Side-chain changes in a nanobody against 8-oxo-dGTP diphosphatase

The starting design is a nanobody modelled with all three of its binding loops, CDR1, CDR2 and CDR3, against an 8-oxo-dGTP diphosphatase from Bacteroidota. The structures and binding effects described here are computational estimates, which only experiment could confirm.

Target sequence: MIKVVCAINQFEKKILIAQRSESMKLPLKWEFPGGKIEEGENKKEALEREIYEELRMNIEVHEALTSVEHHYPDFSITLYPFICDVKSKDFVKTEHKEIKWEKKENLTNYDWAAADIPIVEEIMSL

Starting nanobody: EVQLVESGGGLVQPGGSLTLSCAASGFTVSDYFMAWYRQAPGKKRELVAGIYSRGSTEYMDSVKGRFTISRDNAKNSVYLQMNSLRAEDTAVYYCARNLDRRGFGDEPNYSWGQGTLVTVSS

Predicted structure:
Amino acid sequence: MIKVVCAINQFEKKILIAQRSESMKLPLKWEFPGGKIEEGENKKEALEREIYEELRMNIEVHEALTSVEHHYPDFSITLYPFICDVKSKDFVKTEHKEIKWEKKENLTNYDWAAADIPIVEEIMSL
Amino acid sequence: EVQLVESGGGLVQPGGSLTLSCAASGFTVSDYFMAWYRQAPGKKRELVAGIYSRGSTEYMDSVKGRFTISRDNAKNSVYLQMNSLRAEDTAVYYCARNLDRRGFGDEPNYSWGQGTLVTVSS
């Protein structure tokens, strides 16, 4: 079971979403940025580190959304989503194919990774 | 462009030592899980040692206490110090970057170097 944190980064009523590259597992699927919790980290530390490494963004981590346990054919994950605020919309794209700020009402227009779908649904209900 | 270039392989006697180097370009090594894998003839590629972005390390059981993975962020390089070498350590050694921050899956999620041959023989 892989433990992954992800950020629902909010700025001016938009949410930051990212597309996985062609070379990644689940190629070209959309996801919320984040990554694997490393040994000795708590979830907040992991998320702050991952977002800075991926996007060069400093985030303020707030409340957790419902965690998602998902079983892909070859591996399983528990995805821990957090609402986050940022002071600036600026990011550096380092490894994703595409990164964009998207309106909440448009999130269903994207081809999400399966584990991220329940998170999208929860966000839409807020 | 992402590149990984391994060096430092060679012929060594049992009990000897080698240091492998992996020079990386096109990305920052400290932002990724970086690893050394090896592949002996007729065998599957196997994880030897890895180093996480926070600097913690992991090793396969048969190399613990003999091998040390390290990195030099200023040179954007990863190293494998191999001591007390045994014939069973004979393999091509590959430097790898894990492409998937979510840690999904298997070897298709890595970018790989060309490899460097280590031969342990009397």

Residues are numbered sequentially along each chain, without an antibody numbering scheme. In CDR1, Asp31 pairs with target Arg56, and Tyr32 hydrogen-bonds to target Glu95. CDR2 gathers around target Glu38. CDR3 sets Arg101 and Arg102 among the target's acidic side chains and lays Phe104 against target Ile2, Lys25, Phe75 and Ile77. Each mutant is compared with the parent sequence, meaning the best design so far.

1. What happens if the nanobody takes Arg54 to Asn together with Leu99 to Thr? Arg54, in CDR2, forms a salt bridge with target Glu41, rests against Glu38 and Arg49, and has a backbone hydrogen bond to Glu38. Leu99, in CDR3, only grazes target Ser23 and Met24. Result: The mutant ranks worse and cannot be placed reliably on the target. Losing the salt bridge is a plausible cause, though either change could be responsible.

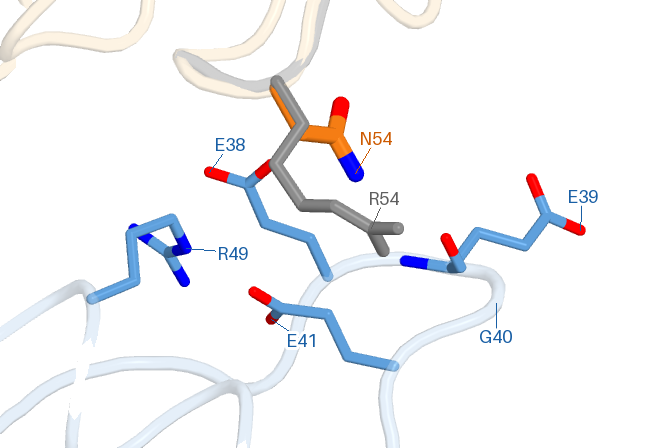
Arg54 to Asn is overlaid on the parent's pose near target Glu38, Glu41 and Arg49, with the old side chain gray, the new one orange and target residues blue. Only one of the repeated predictions is pictured each time, with dashes for its possible hydrogen bonds; the text counts only contacts that most of the models share.

2. How does Tyr52 to Arg fare? This CDR2 tyrosine lies against target Glu38. Result: Predicted affinity is lower, and no dependable binding geometry emerges. A positive charge beside a glutamate looks attractive, but the flat ring may supply packing or loop support that a flexible arginine cannot.

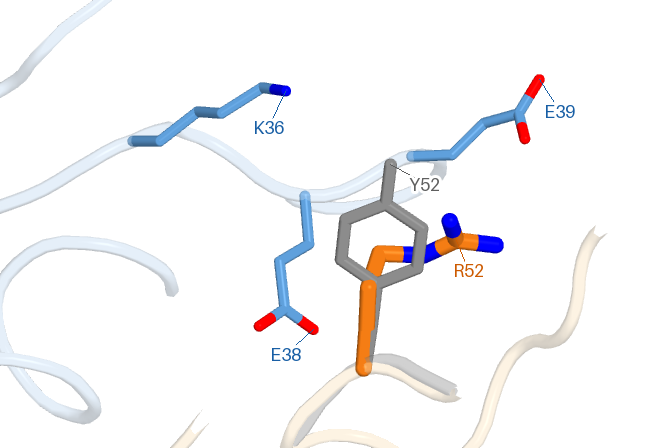
Tyr52 to Arg is overlaid on the parent's pose beside target Lys36, Glu38 and Glu39.

3. What follows from Asn109 to Ser in CDR3? The asparagine leans on target Lys25 and hydrogen-bonds to its backbone. Result: There is a large predicted gain, and this mutant becomes the parent sequence. Ser109 gives up those contacts and merely brushes target Ser23. Elsewhere, binder Tyr32 gains packing against target Glu95 as binder Arg101 loses it, and binder Asp106 is no longer close to the like charge of target Asp74. The smaller side chain may let CDR3 settle with less strain and repulsion.

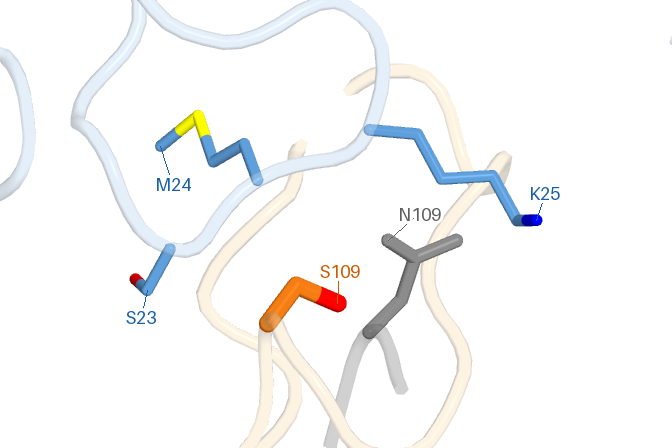
Asn109 to Ser is shown with target Ser23, Met24 and Lys25.

4. What if Arg101 to Phe is combined with Ser109 to Gly? Arg101 makes salt bridges with target Glu50 and Glu53, touches Glu54, and shares a backbone-to-backbone hydrogen bond with Lys36. Ser109 has only its faint contact with target Ser23. Result: The mutant is predicted to bind far worse, and its placement is uncertain. An uncharged ring probably suits this acidic cluster poorly, although glycine could also loosen the loop.

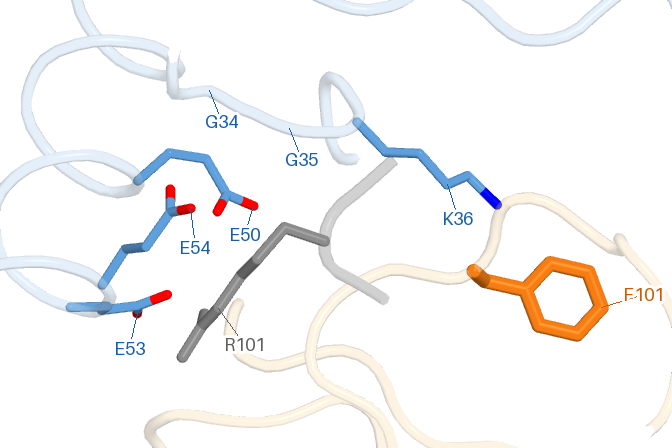
Arg101 to Phe is overlaid on the parent's pose among target Lys36, Glu50, Glu53 and Glu54.

5. What do Arg54 to His and Arg101 to Asn do together? The first arginine pairs with target Glu41, the second with target Glu50 and Glu53. Result: They bring a large predicted loss, with no convincing model of the complex. Both replacements are polar but shorter and largely uncharged, so polarity may be no substitute for reach and charge. Their separate effects are unknown.

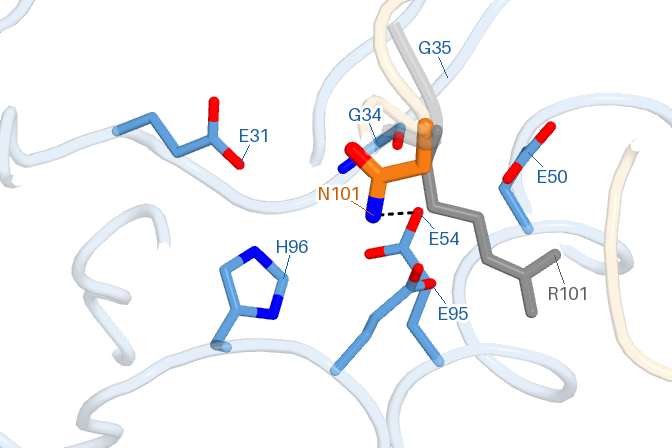
Arg101 to Asn appears with target Glu31, Glu50, Glu54 and Glu95.

6. And Arg54 to Asn by itself? In this parent sequence, Arg54 still bridges to target Glu41 and contacts Glu38 and Arg49. Result: Predicted affinity is much lower, and the mutant has no well-defined position on the target. This time the loss belongs to a single change. Asparagine is neutral and probably too short to reproduce the arginine's packing.

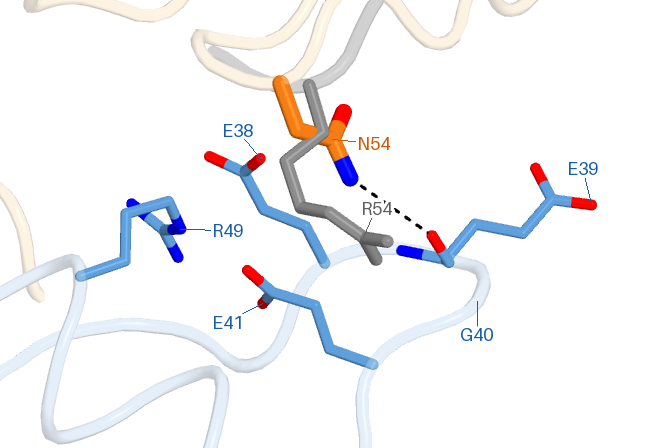
Arg54 to Asn is shown beside target Glu38, Glu41 and Arg49.

7. What should we expect from Ser53 to Pro? This CDR2 serine has a backbone hydrogen bond to target Glu38 and also hydrogen-bonds to target Glu53. Result: The mutant is far inferior by the score, and its contacts cannot be assigned with confidence. Proline lacks both the hydroxyl and the backbone NH, and it restricts loop shape, any of which could matter here.

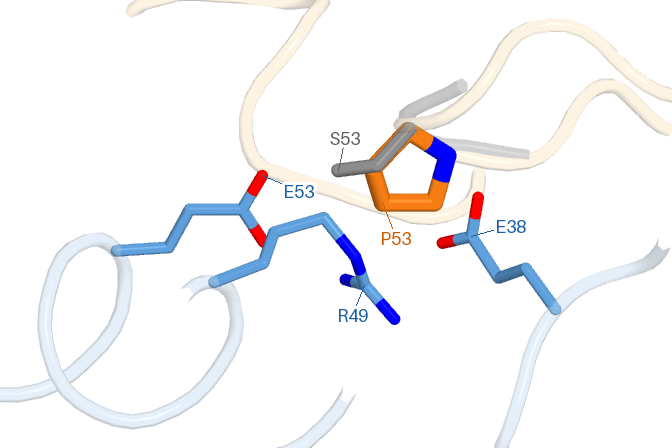
Ser53 to Pro is overlaid on the parent's pose near target Glu38, Arg49 and Glu53.

8. How about Ser53 to His? The serine's partners are again target Glu38 and Glu53. Result: It ranks far worse, with no reliable bound arrangement. Histidine can form hydrogen bonds, but its ring may be too bulky to make them where the small hydroxyl does.

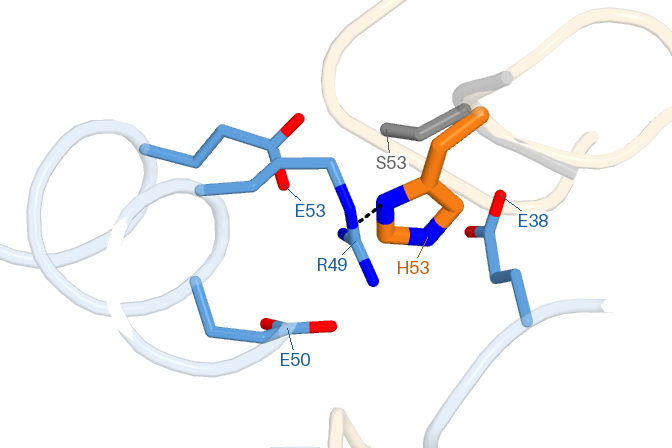
Ser53 to His is drawn with target Glu38, Arg49, Glu50 and Glu53.

9. What is the effect of Arg102 to Asn in CDR3? Arg102 forms salt bridges with target Glu31 and Asp116, hydrogen-bonds to the backbone of Phe32, and lies against Val4 and Leu79, close to the positive charge of target Arg20. Result: The predicted loss is large, and the model leaves the binding mode unresolved. Any relief from repulsion by Arg20 seems outweighed by losing a long, charged side chain that reaches the acids.

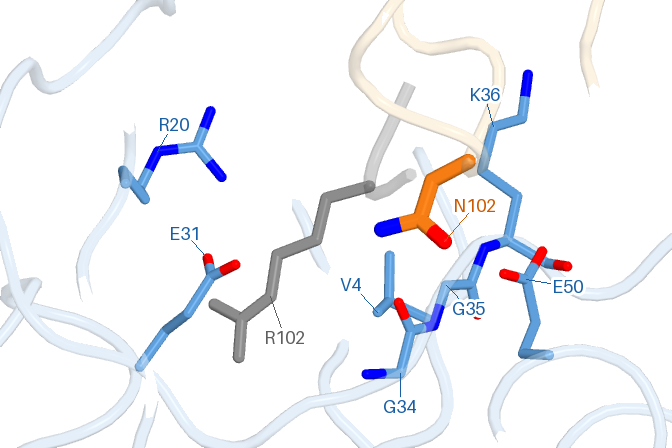
Arg102 to Asn is overlaid on the parent's pose near target Val4, Arg20 and Glu31.

10. Where do Tyr32 to His and Arg102 to Met lead? Tyr32 rests on target Glu95 and hydrogen-bonds to it, while Arg102 pairs with target Glu31 and Asp116. Result: This mutant is predicted to bind much worse and has no trustworthy placement. Methionine keeps much of arginine's length without its charge, which fits a need for the salt bridges, but the change at 32 may contribute.

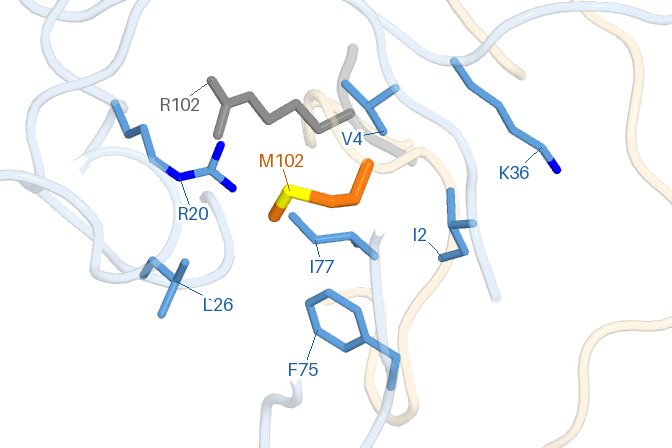
Arg102 to Met appears with target Ile2, Val4, Arg20, Phe75 and Ile77.

11. What comes of Ser53 to Thr with Asp100 to Ser? Ser53 bonds to target Glu38 and Glu53, and Asp100, in CDR3, forms a salt bridge with target Arg20. Result: Predicted affinity is far lower, and the interface is too uncertain to read. Threonine keeps a hydroxyl but adds a methyl group that might crowd the site, while serine at 100 removes the charge facing Arg20. Either could explain the loss.

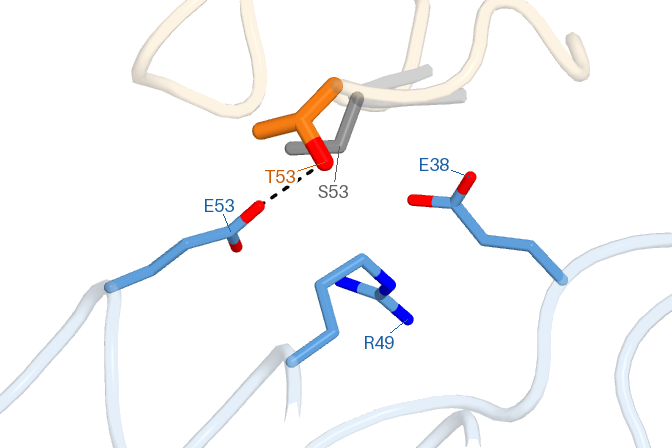
Ser53 to Thr is shown with target Glu38, Arg49 and Glu53.

12. How does Ser53 to Tyr compare with the parent sequence? The change replaces the same serine between target Glu38 and Glu53. Result: By the score it is greatly inferior, and no clear binding geometry is found. Tyrosine carries its hydroxyl at the far end of a large ring, so, as with histidine, poor fit is the likely problem.

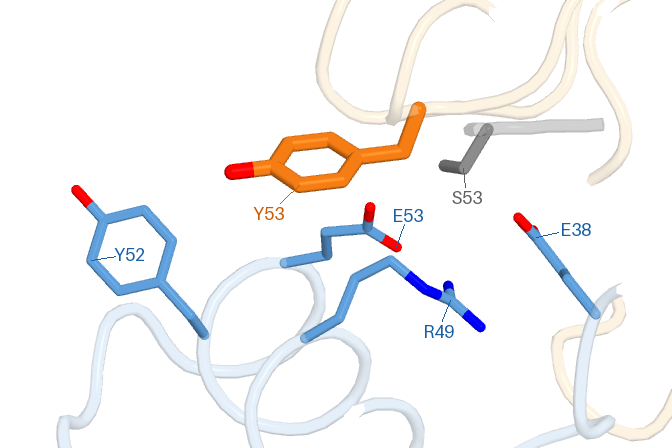
Ser53 to Tyr is drawn with the target's Glu38, Arg49, Tyr52 and Glu53.

13. What happens with Asp100 to Lys plus Arg101 to Met? Asp100 pairs with target Arg20, and Arg101 with target Glu50 and Glu53. Result: The mutant ranks much worse and cannot be positioned with confidence. One change puts a positive charge where Arg20 had a negative partner, and the other removes a positive charge from the glutamates. Both plausibly spoil the charge matching.

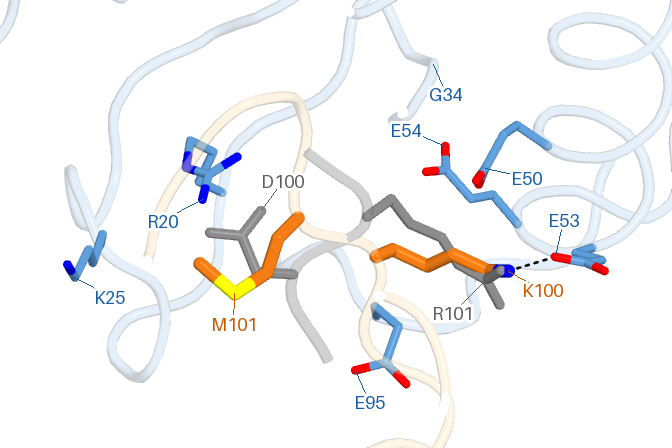
Asp100 to Lys and Arg101 to Met appear with target Arg20, Lys25, Glu50, Glu53 and Glu54.

14. What about Asp100 to Glu with Pro108 to Asn? Asp100 bridges to target Arg20, while Pro108, further along CDR3, lightly touches target Ser23 and Met24. Result: A large predicted loss follows. Glu100 keeps the salt bridge, but Asn108 makes no lasting target contact. Binder Tyr32 loses its packing against target Glu95, as does binder Phe104 against target Leu26. The longer acid or the new residue at 108 may shift the loop, so preserving a charge pair need not preserve the surrounding fit.

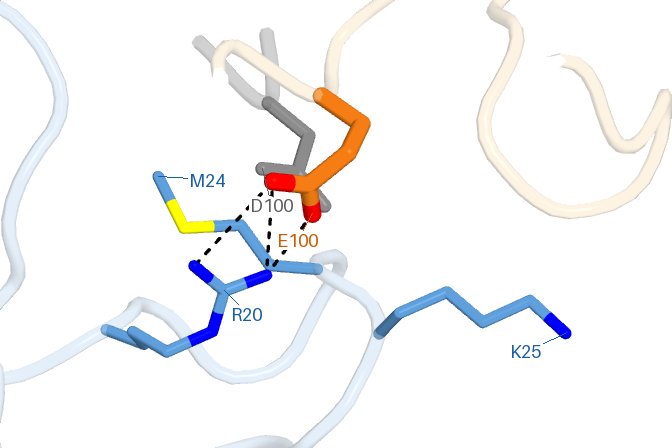
Asp100 to Glu is shown beside target Arg20, Met24 and Lys25.

15. What do we get from Gly105 to Gln with Pro108 to Ala? In CDR3, Gly105 has no persistent target contact, and Pro108 skims target Ser23 and Met24. Result: The mutant is predicted to bind better and becomes the parent sequence. Gln105 has no steady partner either, and Ala108 just reaches Ser23. However, binder Arg101 gains a salt bridge with target Glu54, binder Phe104 meets target Tyr72, and binder Asp106 settles against target Lys25. Arg102 loses its packing with target Val4, and Phe104 with target Ile77. The benefit probably comes through loop shape, and neither change can be credited alone.

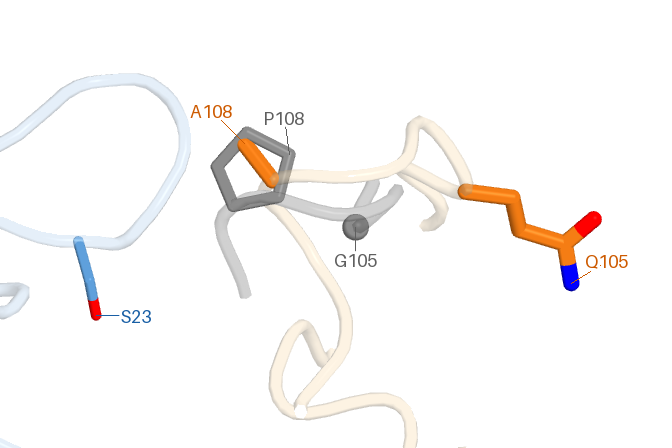
Gly105 to Gln and Pro108 to Ala are shown with target Ser23.

16. What does Ser109 to Glu do? In the new parent sequence, the serine makes only glancing contact with target Lys25. Result: Predicted affinity is much lower. Yet Glu109 forms a salt bridge with target Arg20, lies against Met24 and Lys25, and hydrogen-bonds to the Lys25 backbone, while binder Tyr32 loses packing against target Glu95. These contacts do not readily explain the loss. Both asparagine and glutamate engage the Lys25 backbone and rank below serine, which suggests that a larger residue here holds the loop less favorably.

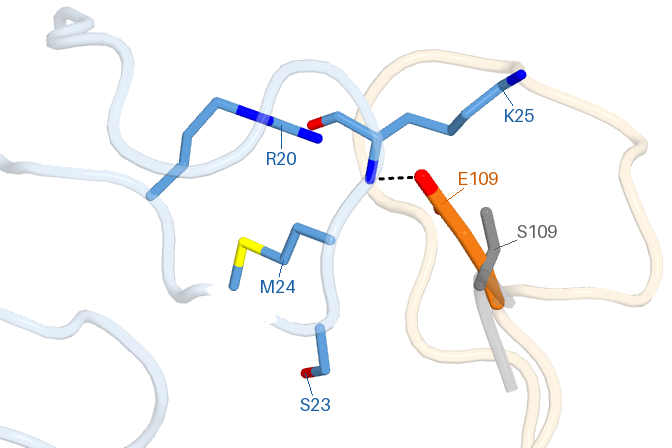
Ser109 to Glu appears with target Arg20, Ser23, Met24 and Lys25.

17. How does the design respond to Arg101 to Thr? Arg101 now makes salt bridges with target Glu50, Glu53, Glu54 and Glu95, keeps its backbone bond to Lys36, and sits near the like charge of target Arg49. Result: The mutant ranks far worse, with no dependable structure for the complex. A short, neutral side chain presumably cannot span or offset this cluster of acids.

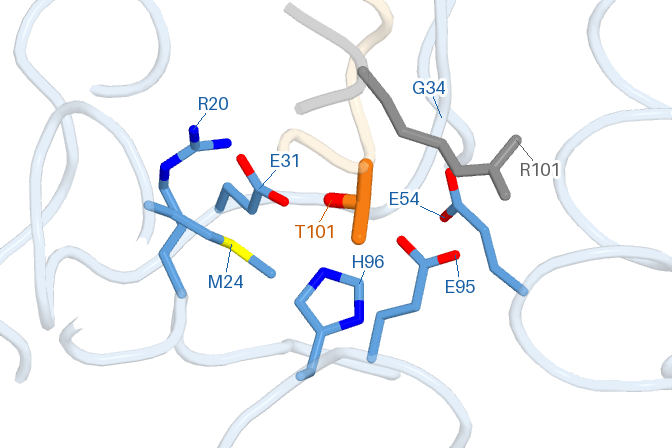
Arg101 to Thr is drawn with target Arg20, Glu31, Glu54 and Glu95.

18. What follows from Ser53 to Ala with Gly103 to Phe? Ser53 hydrogen-bonds to target Glu38 and Glu53, and Gly103, in CDR3, is in slight contact with target Ile2 and Phe75. Result: The mutant is predicted to bind far worse, and where it sits is unclear. Alanine removes the hydroxyl, while phenylalanine may crowd the target or disfavor a turn that glycine allows. The two effects cannot be separated.

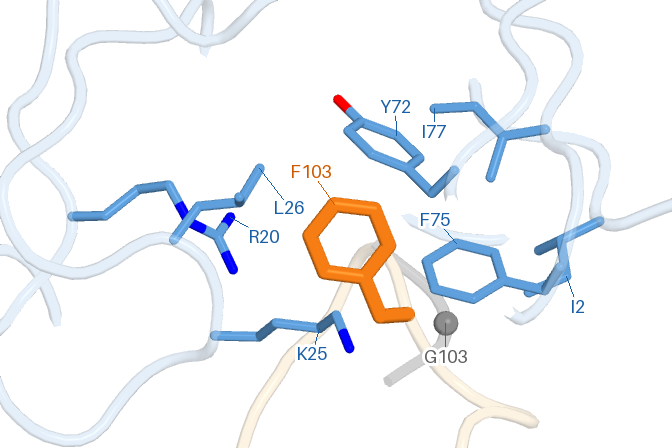
Gly103 to Phe is shown among target Ile2, Leu26, Tyr72, Phe75 and Ile77.

The best design overall is mutant 15, which carries Gly105 to Gln, Pro108 to Ala and Asn109 to Ser. It ranks far better than the starting design, and its interface is predicted with moderate confidence.

Final nanobody: EVQLVESGGGLVQPGGSLTLSCAASGFTVSDYFMAWYRQAPGKKRELVAGIYSRGSTEYMDSVKGRFTISRDNAKNSVYLQMNSLRAEDTAVYYCARNLDRRGFQDEASYSWGQGTLVTVSS

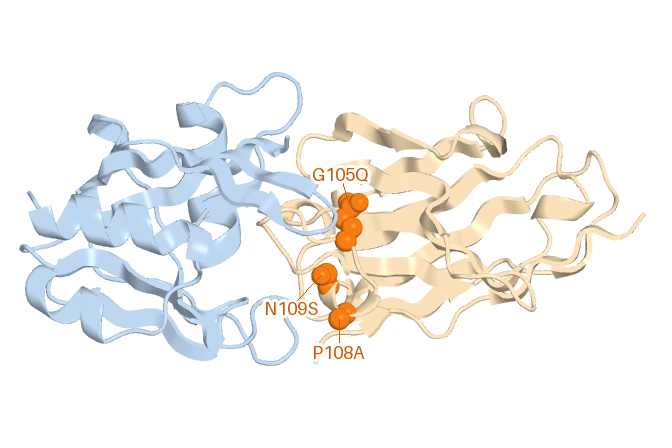
The whole final complex is shown with the target pale blue, the binder pale orange and the side chains that differ from the start as orange spheres.

So what does this target want from a binder? The predictions favor long, positive side chains facing its acids: Arg54 at target Glu41, Arg101 among target Glu50, Glu53, Glu54 and Glu95, and Arg102 at target Glu31 and Asp116. Replacing any one of them with a shorter, neutral residue brings a large predicted loss. Beside target Glu38, the predictions favor the binder's Tyr52 over arginine, and its small, hydrogen-bonding Ser53 over proline or a bulky ring.

The best design also keeps Asp100 opposite target Arg20, Tyr32 on target Glu95, and Gly103 in the loop, although these are changed only alongside other residues. Binder Phe104 covers target Leu26, Tyr72 and Phe75, but no mutant tests it.

The predicted gains come from the later part of CDR3, at the edge of the interface: a small serine at 109, and glutamine at 105 together with alanine at 108. The predictions favor adjusting that edge while leaving the charged core intact, and avoiding asparagine or glutamate at 109 despite the extra contacts they make.